# Substitutions in a minibinder against a Flavobacteriaceae toxin

The starting design is an 83-residue minibinder that rests one strand and one helix against its target, a toxin from Flavobacteriaceae.

Target sequence: MGNYKLSSRATVDISDIYMYGINKFGVKLSKSYVLELHQNLNLLIKHKELWRPAFYIKNGLFKYSYKSHIIFFVEDEHFVFISRILHKTMDFRSHL

Starting design: DEEPYEVVMSRHDRMVVLAVRYLRSGRERRLVVTPEGDLYEVPPGKRERDAMPIPRADSTRIERALKTVAALYLAYLEQLAAQ

Here is the predicted structure of the unmutated complex.
């Protein structure tokens, strides 16, 4: 099974999503959301048909939608590098 | 300002190992998160069994974020194993 690399910013994004969700919805729902996010990260690396281009932001950038968030990533020779995980309402260009 | 890095998470027994590589310097670190949510660092050239704890009082914001993410990843893996 392939794996993925998280950027420093994507790591913080996941942590922030968890903490925000605790504040708004409680620990149980926030944990469930992030556990499913990890499931989707593993899913996208196995299924390239789910990838959508985001080349208008940066050459070679792809995106994958999971609920309220968009996962932005690039393909490196043997890895998927997760650049950011941003809320769908955000201005993606200012964060990428 | 903090140096950008990449991290790979992998399972080792009932723990998550985080392989961190800093992108400018090339410096590497290996961290371990246990099922109890504790964070350890494996010294250079050593194995996971030689990991040394990182106390909460000494952890950086980055290390706390890594711990949180790895603990949730471990919880995900444990949920899968229980199916």
């Amino acid at each position: 099974m392939g794996n993925y690399k998280l950027s420093s910013r994507a790591t913080v994004d996941i942590s922030d999503i968890y903490m925000y969700g605790i504040n708004k919805f409680g620990v149980k729902l926030s944990k469930s959301y992030v556990l499913e996010l990890h499931q989707n990260l593993n899913l996208l690396i196995k299924h390239k048909e789910l990838w959508r281009p985001a080349f208008y932001i940066k050459n070679g950038l792809f995106k994958y939608s999971y609920k309220s968030h968009i996962i932005f990533f690039v393909e490196d020779e043997h890895f998927v590098f997760i650049s950011r995980i941003l809320h769908k309402t955000m201005d993606f260009r200012s964060h990428l | 300002d903090e140096e950008p890095y990449e991290v790979v998470m992998s399972r080792h027994d009932r723990m998550v190992v985080l392989a961190v590589r800093y992108l400018r310097s090339g410096r590497e670190r290996r961290l371990v998160v246990t099922p109890e949510g504790d964070l350890y660092e494996v010294p250079p050239g050593k194995r996971e069994r030689d990991a040394m704890p990182i106390p909460r009082a000494d952890s950086t914001r980055i290390e706390r974020a890594l711990k949180t993410v790895a603990a949730l990843y471990l919880a995900y893996l444990e949920q899968l194993a229980a199916q």

Along the binder's strand, Y5 and V7 form backbone hydrogen bonds with target S8 and L6, while binder E6 and V8 lie against target K5. On the binder's helix, L66 and V69 meet the area around target T11, and binder T68, L72, Y73, A75 and Y76 cover a surface that includes target Y18, L35 and H38. All structures and changes in binding described here come from computation, not experiment.

## Y5H and Y76I

Two binder tyrosines change together. Y5 sits against target S8, and binder Y76 spans target L35, H38 and Q39. The design scores far below the start, which remains the running best. The prediction cannot place it reliably on the target, so there are no new contacts to read, and neither substitution can be singled out.

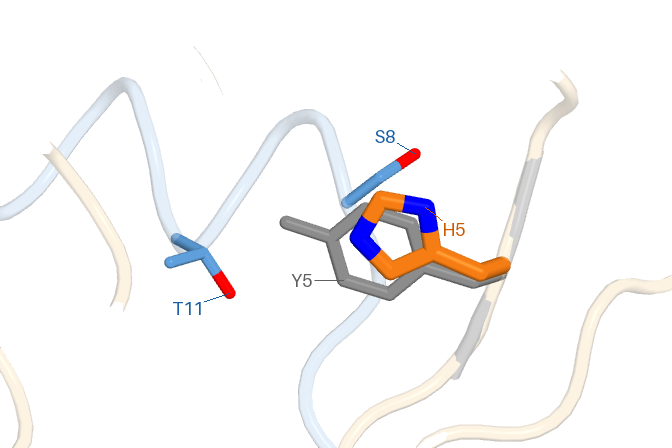
Y5H beside target S8 and T11, with the old side chain in gray, the new one in orange and target residues in blue. In every panel, a dashed line is a polar contact in that particular model; the text counts only contacts that most of the models share.

## A65V and L72I

Binder A65 only grazes target T11, V12 and S15, while binder L72 nestles among target Y18, K31, V34 and L35. This pair ranks higher than the start and becomes the running best, so both substitutions carry forward.

V65 now presses against the residues that alanine hardly reached, and binder Y5 gains a hydrogen bond to target T11. I72 loses target K31, and binder V69 and A75 ease away from target S15 and L35, respectively. Valine's extra methyl groups plausibly fill a gap, though this design alone cannot separate the two substitutions.

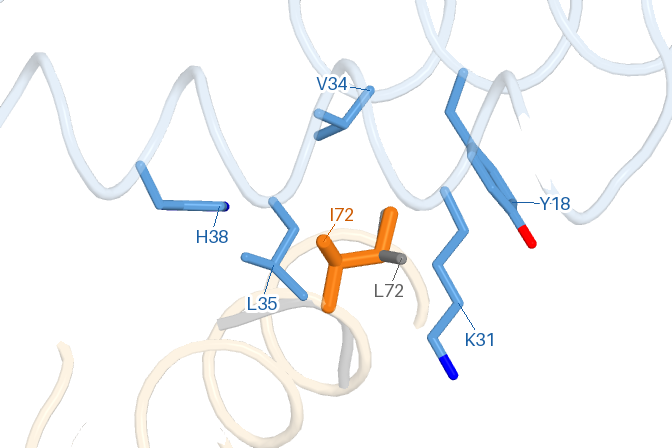
L72I among target Y18, K31, V34, L35 and H38.

## M9L and V69M

On the binder's strand, M9 skims target L6 and H38; on its helix, V69 rests on target T11 and I14. The design comes out far behind the running best in the prediction. L9 stays marginal, and M69 additionally reaches target L6. Methionine may be too long for this space, but M9L could also contribute.

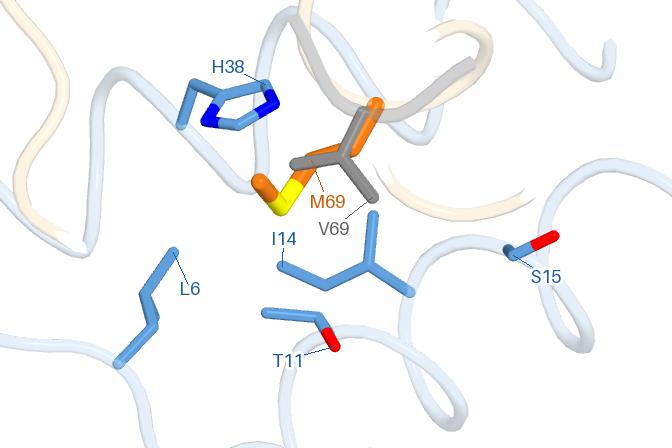
V69M with target L6, T11, I14, S15 and H38.

## Y5K

Lysine replaces binder Y5, which hydrogen-bonds to target S8 and T11. The result ranks far lower than the running best, and no dependable binding arrangement emerges. Lysine has the same backbone groups to offer, so the tyrosine side chain probably matters: a flexible, charged chain is a poor stand-in for a rigid ring.

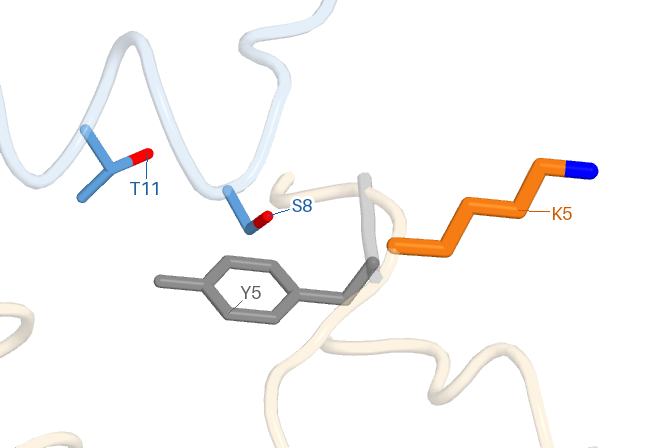
Y5K near target S8 and T11.

## V69F

Binder V69, in contact with target T11 and I14, becomes phenylalanine. This design scores far below the running best. The ring keeps target I14, reaches L6 and H38, and loses T11; binder V7 and M9 also gain contacts. A bulky ring may disturb how the helix seats, so more contact need not mean a better fit.

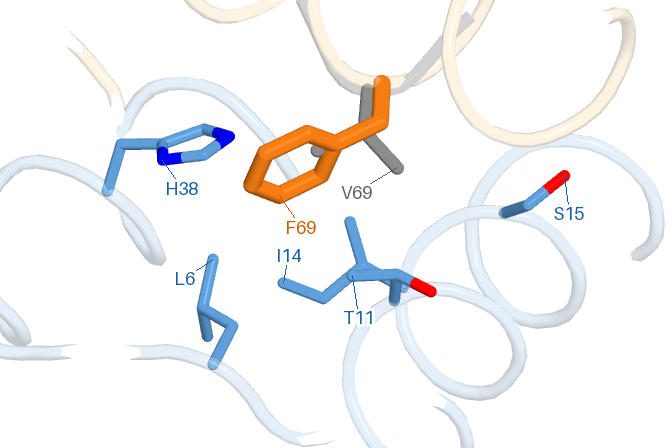
V69F amid target L6, T11, I14, S15 and H38.

## Y5H and V69T

Binder Y5 bonds to target S8 and T11, and binder V69 touches target T11 and I14. With both replaced, the design falls far behind the running best in the prediction. H5 keeps the backbone pairing with target S8 but loses its other hydrogen bonds. T69 bonds to the backbone of target T11, while binder V65 loses target S15. Threonine resembles valine in shape, but its hydroxyl may be costly to bury beside target I14.

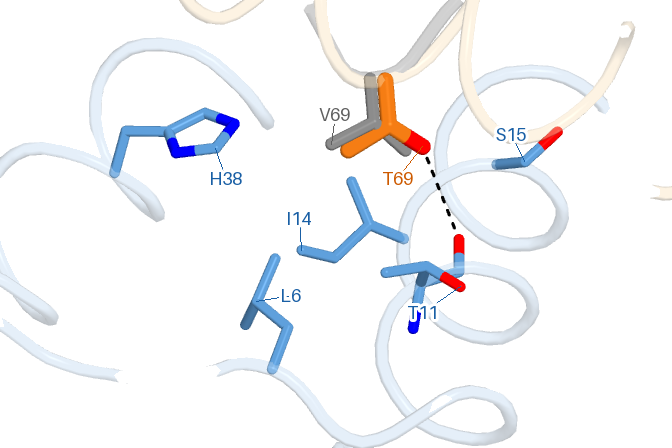
V69T alongside target L6, T11, I14, S15 and H38.

## Y5H

Here histidine alone replaces binder Y5, the partner of target S8 and T11. The design ranks lower than the running best. H5 preserves the contacts with target S8, but both it and binder L66 lose their hold on target T11, probably in part because histidine lacks tyrosine's reach. The drop is smaller than with V69T included, suggesting that threonine carries its own cost.

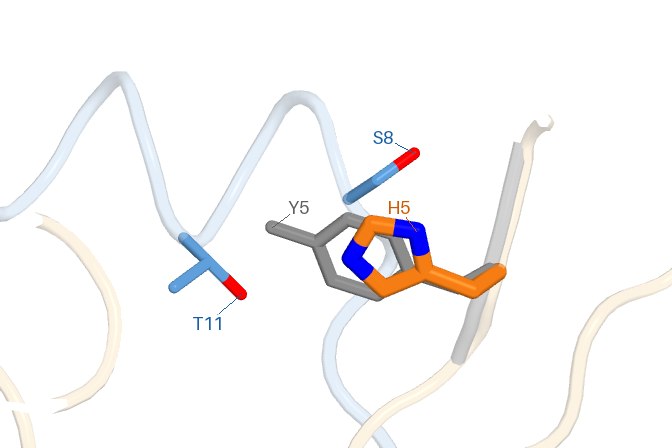
Y5H next to target S8 and T11.

## V7L and Y73I

Binder V7 pairs its backbone with target L6, and binder Y73 leans on target H38. Changing both gives a design that scores far below the running best. L7 adds contacts with target L6 and T11, and I73 still meets target H38. However, binder Y5 and L66 lose target T11, and binder V65 loses target S15. Leucine may crowd its neighbors, although Y73I cannot be excluded as the cause.

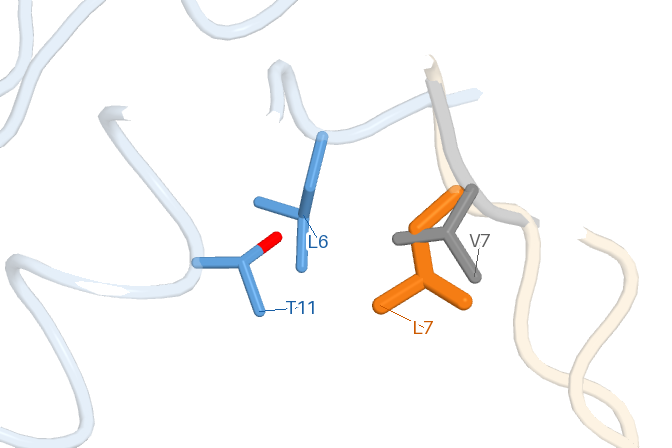
V7L beside target L6 and T11.

## E6K and Y76H

Binder E6 forms a salt bridge with target K5, while binder Y76 lies across target H38, Q39 and N42 in the running best. In the prediction, this pair comes out far behind. K6 gives up the bridge and touches target F81, and H76 trades target N42 for L35. Placing like charges together is a likely penalty, and the smaller ring at position 76 may be another.

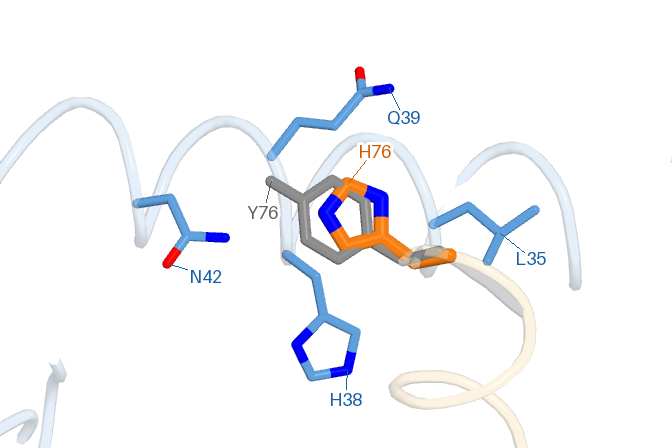
Y76H with target L35, H38, Q39 and N42.

## E6M and L66W

Methionine replaces binder E6, the charged partner of target K5, and tryptophan replaces binder L66, which touches target T11. The design scores below the running best. M6 lies against target K5, F79 and F81 without a salt bridge, W66 hardly reaches target T11, and binder Y5 loses a hydrogen bond to target S8. The added nonpolar contact apparently fails to repay these losses.

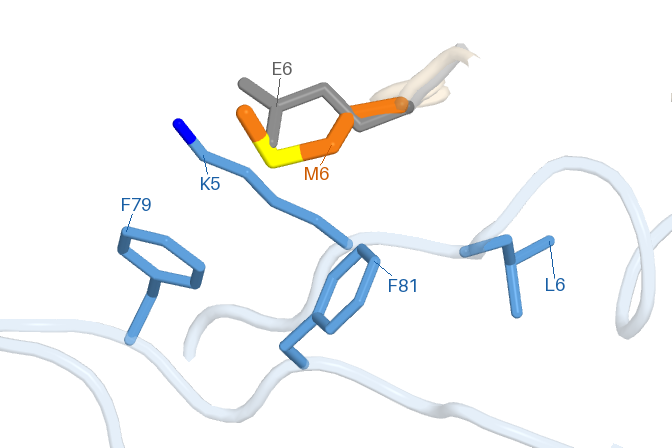
E6M near target K5, L6, F79 and F81.

## Y73R

Binder Y73, which rests against target H38, becomes arginine. This design ranks lower than the running best. R73 keeps that contact and adds a hydrogen bond to the same histidine, while binder T68 gains target S15. The contacts do not explain the decline, though an aromatic ring may suit this spot better than a flexible cation.

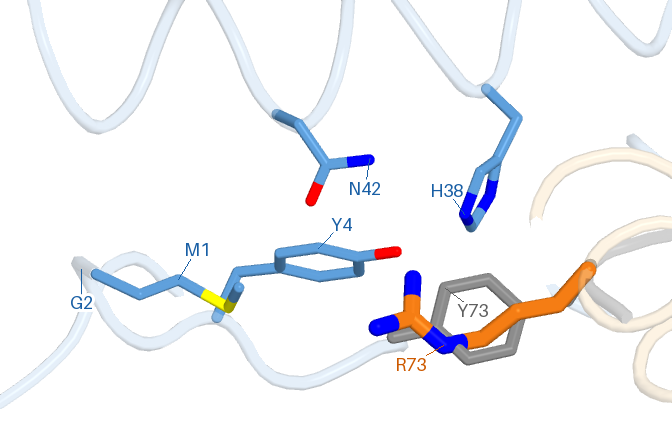
Y73R with target M1, G2, Y4, H38 and N42.

## Y76R

Arginine now takes the place of binder Y76, which covers target H38, Q39 and N42. The prediction puts this design far behind the running best. R76 leaves those partners and contacts only target L35. Tyrosine's broad, flat face probably covers this stretch of helix in a way that arginine does not.

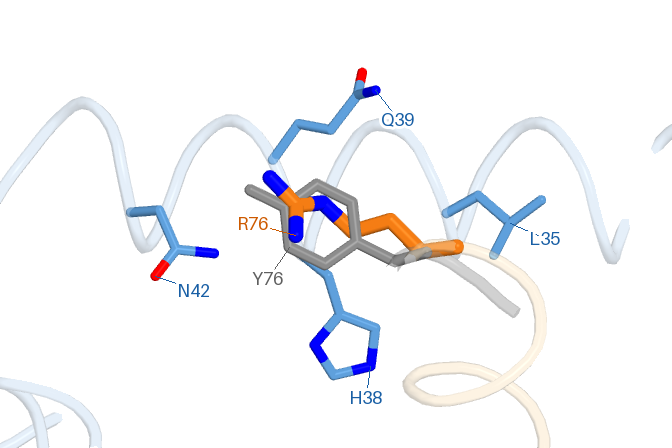
Y76R beside target L35, H38, Q39 and N42.

## Y5L and L66H

Both binder residues engage target T11, Y5 through a hydrogen bond and L66 through packing; Y5 also holds target S8. The design ranks far lower than the running best. Its placement on the target is too uncertain to interpret. Disturbing two neighbors of the same threonine may be responsible, but their shares cannot be separated here.

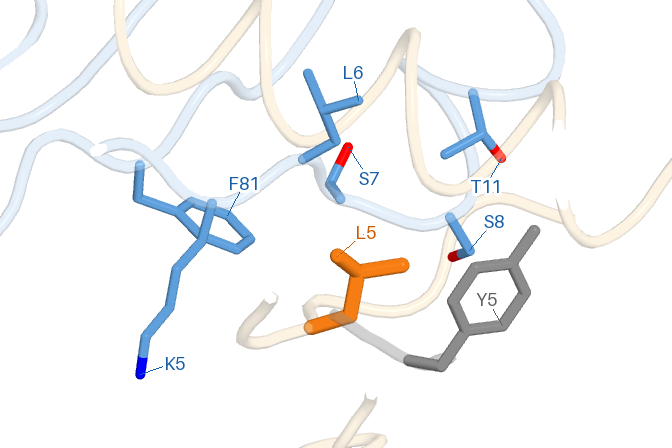
Y5L, laid onto the earlier design's pose, with target K5, L6, S7, S8, T11 and F81.

## V7W

Tryptophan replaces binder V7, whose backbone bonds to target L6. The result scores far below the running best, and the prediction settles on no trustworthy complex. Together with the design containing V7L, this suggests there is little room for a larger side chain where the strands pair.

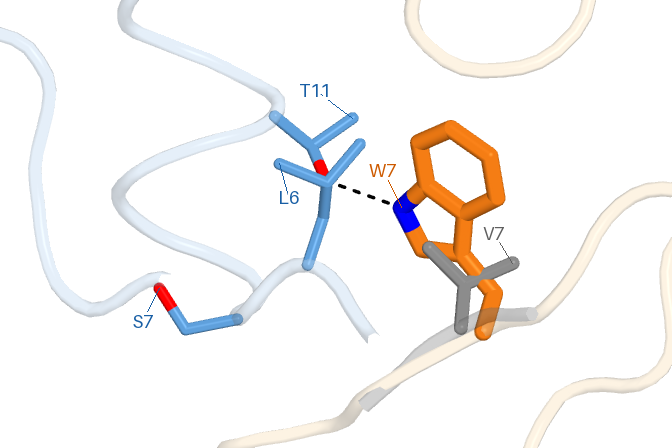
V7W near target L6, S7 and T11.

## I72L

Binder I72, touching target Y18, V34 and L35, returns to the original leucine. The design comes out ahead in the prediction and becomes the running best, carrying V65 and L72 forward.

L72 regains target K31, and binder A75 again meets target L35. Leucine branches farther from the backbone than isoleucine and generally favors helices, either of which could improve the fit. The comparison also shows that the earlier gain belongs to A65V, with L72I holding it back.

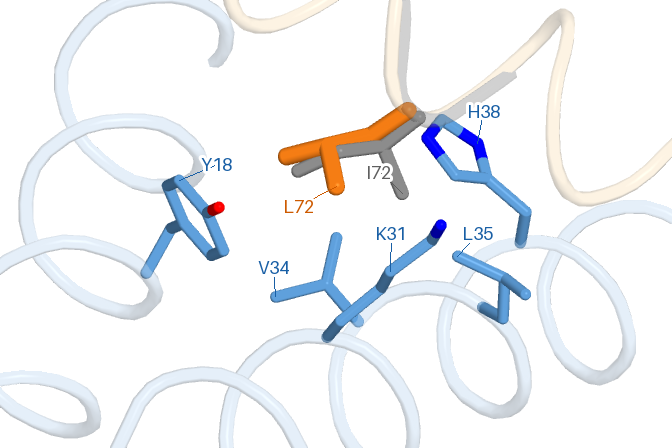
I72L among target Y18, K31, V34, L35 and H38.

## V7A and V65I

Binder V7, paired with target L6, shrinks, while binder V65, against target T11, V12 and S15, grows. The design ranks about level with the running best, which stays in place. Both new residues keep the same partners. Backbone pairing is available to alanine, and isoleucine resembles valine, so both may be tolerated, although opposing effects could also cancel.

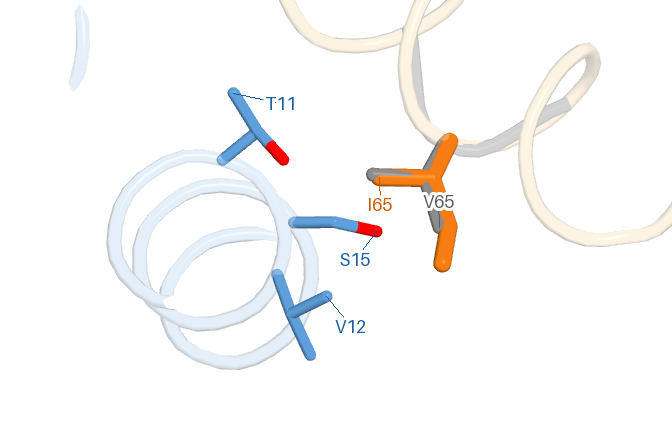
V65I against target T11, V12 and S15.

## L72W and A75L

Binder L72 sits among target Y18, K31, V34 and L35, and binder A75 also touches target L35. With both enlarged, the design scores far below the running best. W72 loses target L35, L75 only brushes target K31 and L35, and binder V65 loses target S15. The combined bulk may prop the helix away from the surface.

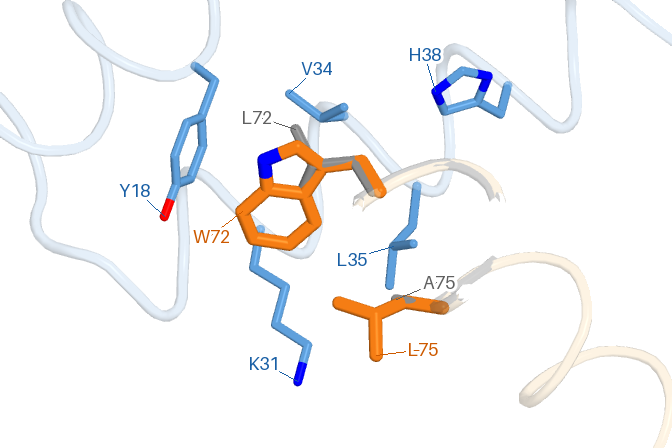
L72W and A75L with target Y18, K31, V34, L35 and H38.

## L66H

Histidine replaces binder L66, which lies against target T11. This design ranks far lower than the running best. H66 makes only glancing contact there, and binder Y5 loses its hydrogen bond to the same threonine, although binder V69 gains target S15. As with tryptophan, a ring seems less able than leucine to fit this corner.

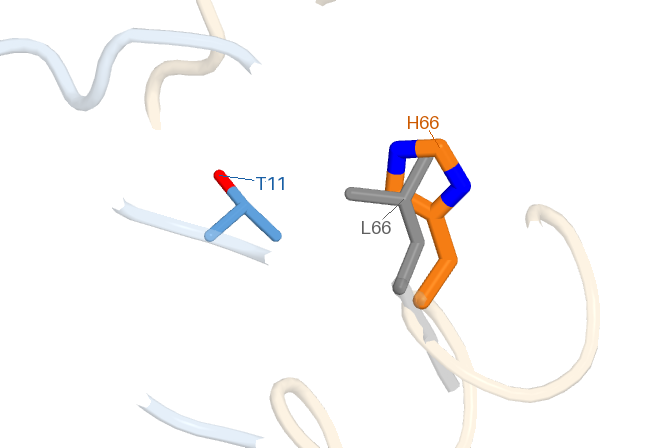
L66H beside target T11.

## The final design and what the target favors

The best design overall is the one produced by I72L. It differs from the start only by A65V, yet ranks far higher in the prediction, with a confidently modelled interface.

Final design: DEEPYEVVMSRHDRMVVLAVRYLRSGRERRLVVTPEGDLYEVPPGKRERDAMPIPRADSTRIERVLKTVAALYLAYLEQLAAQ

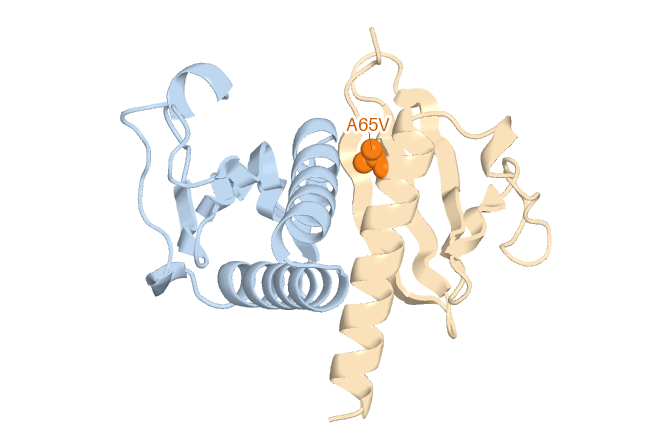
The final complex, with the target in pale blue, the binder in pale orange and the A65V side chain as orange spheres.

On the binder's strand, the predictions favor backbone pairing with target L6 and S8, tyrosine at position 5 to reach target T11, and a small residue at position 7. Glutamate at position 6 appears to suit target K5, though it is only replaced alongside other substitutions.

On the binder's helix, they favor a branched nonpolar residue at position 65 to cover target T11, V12 and S15, with valine best supported. They also favor leucine at 66, compact valine at 69, and leucine at 72 between target Y18 and L35, probably with alanine kept at 75. Tyrosines at 73 and 76 suit the surface around target H38.

The substitutions to avoid are those that add bulk at binder positions 7 and 69 or at 72 and 75 together, put a ring at 66, or trade the interface tyrosines for positive charges. Predicted binding benefits most from modestly filling a gap while leaving the surrounding fit intact.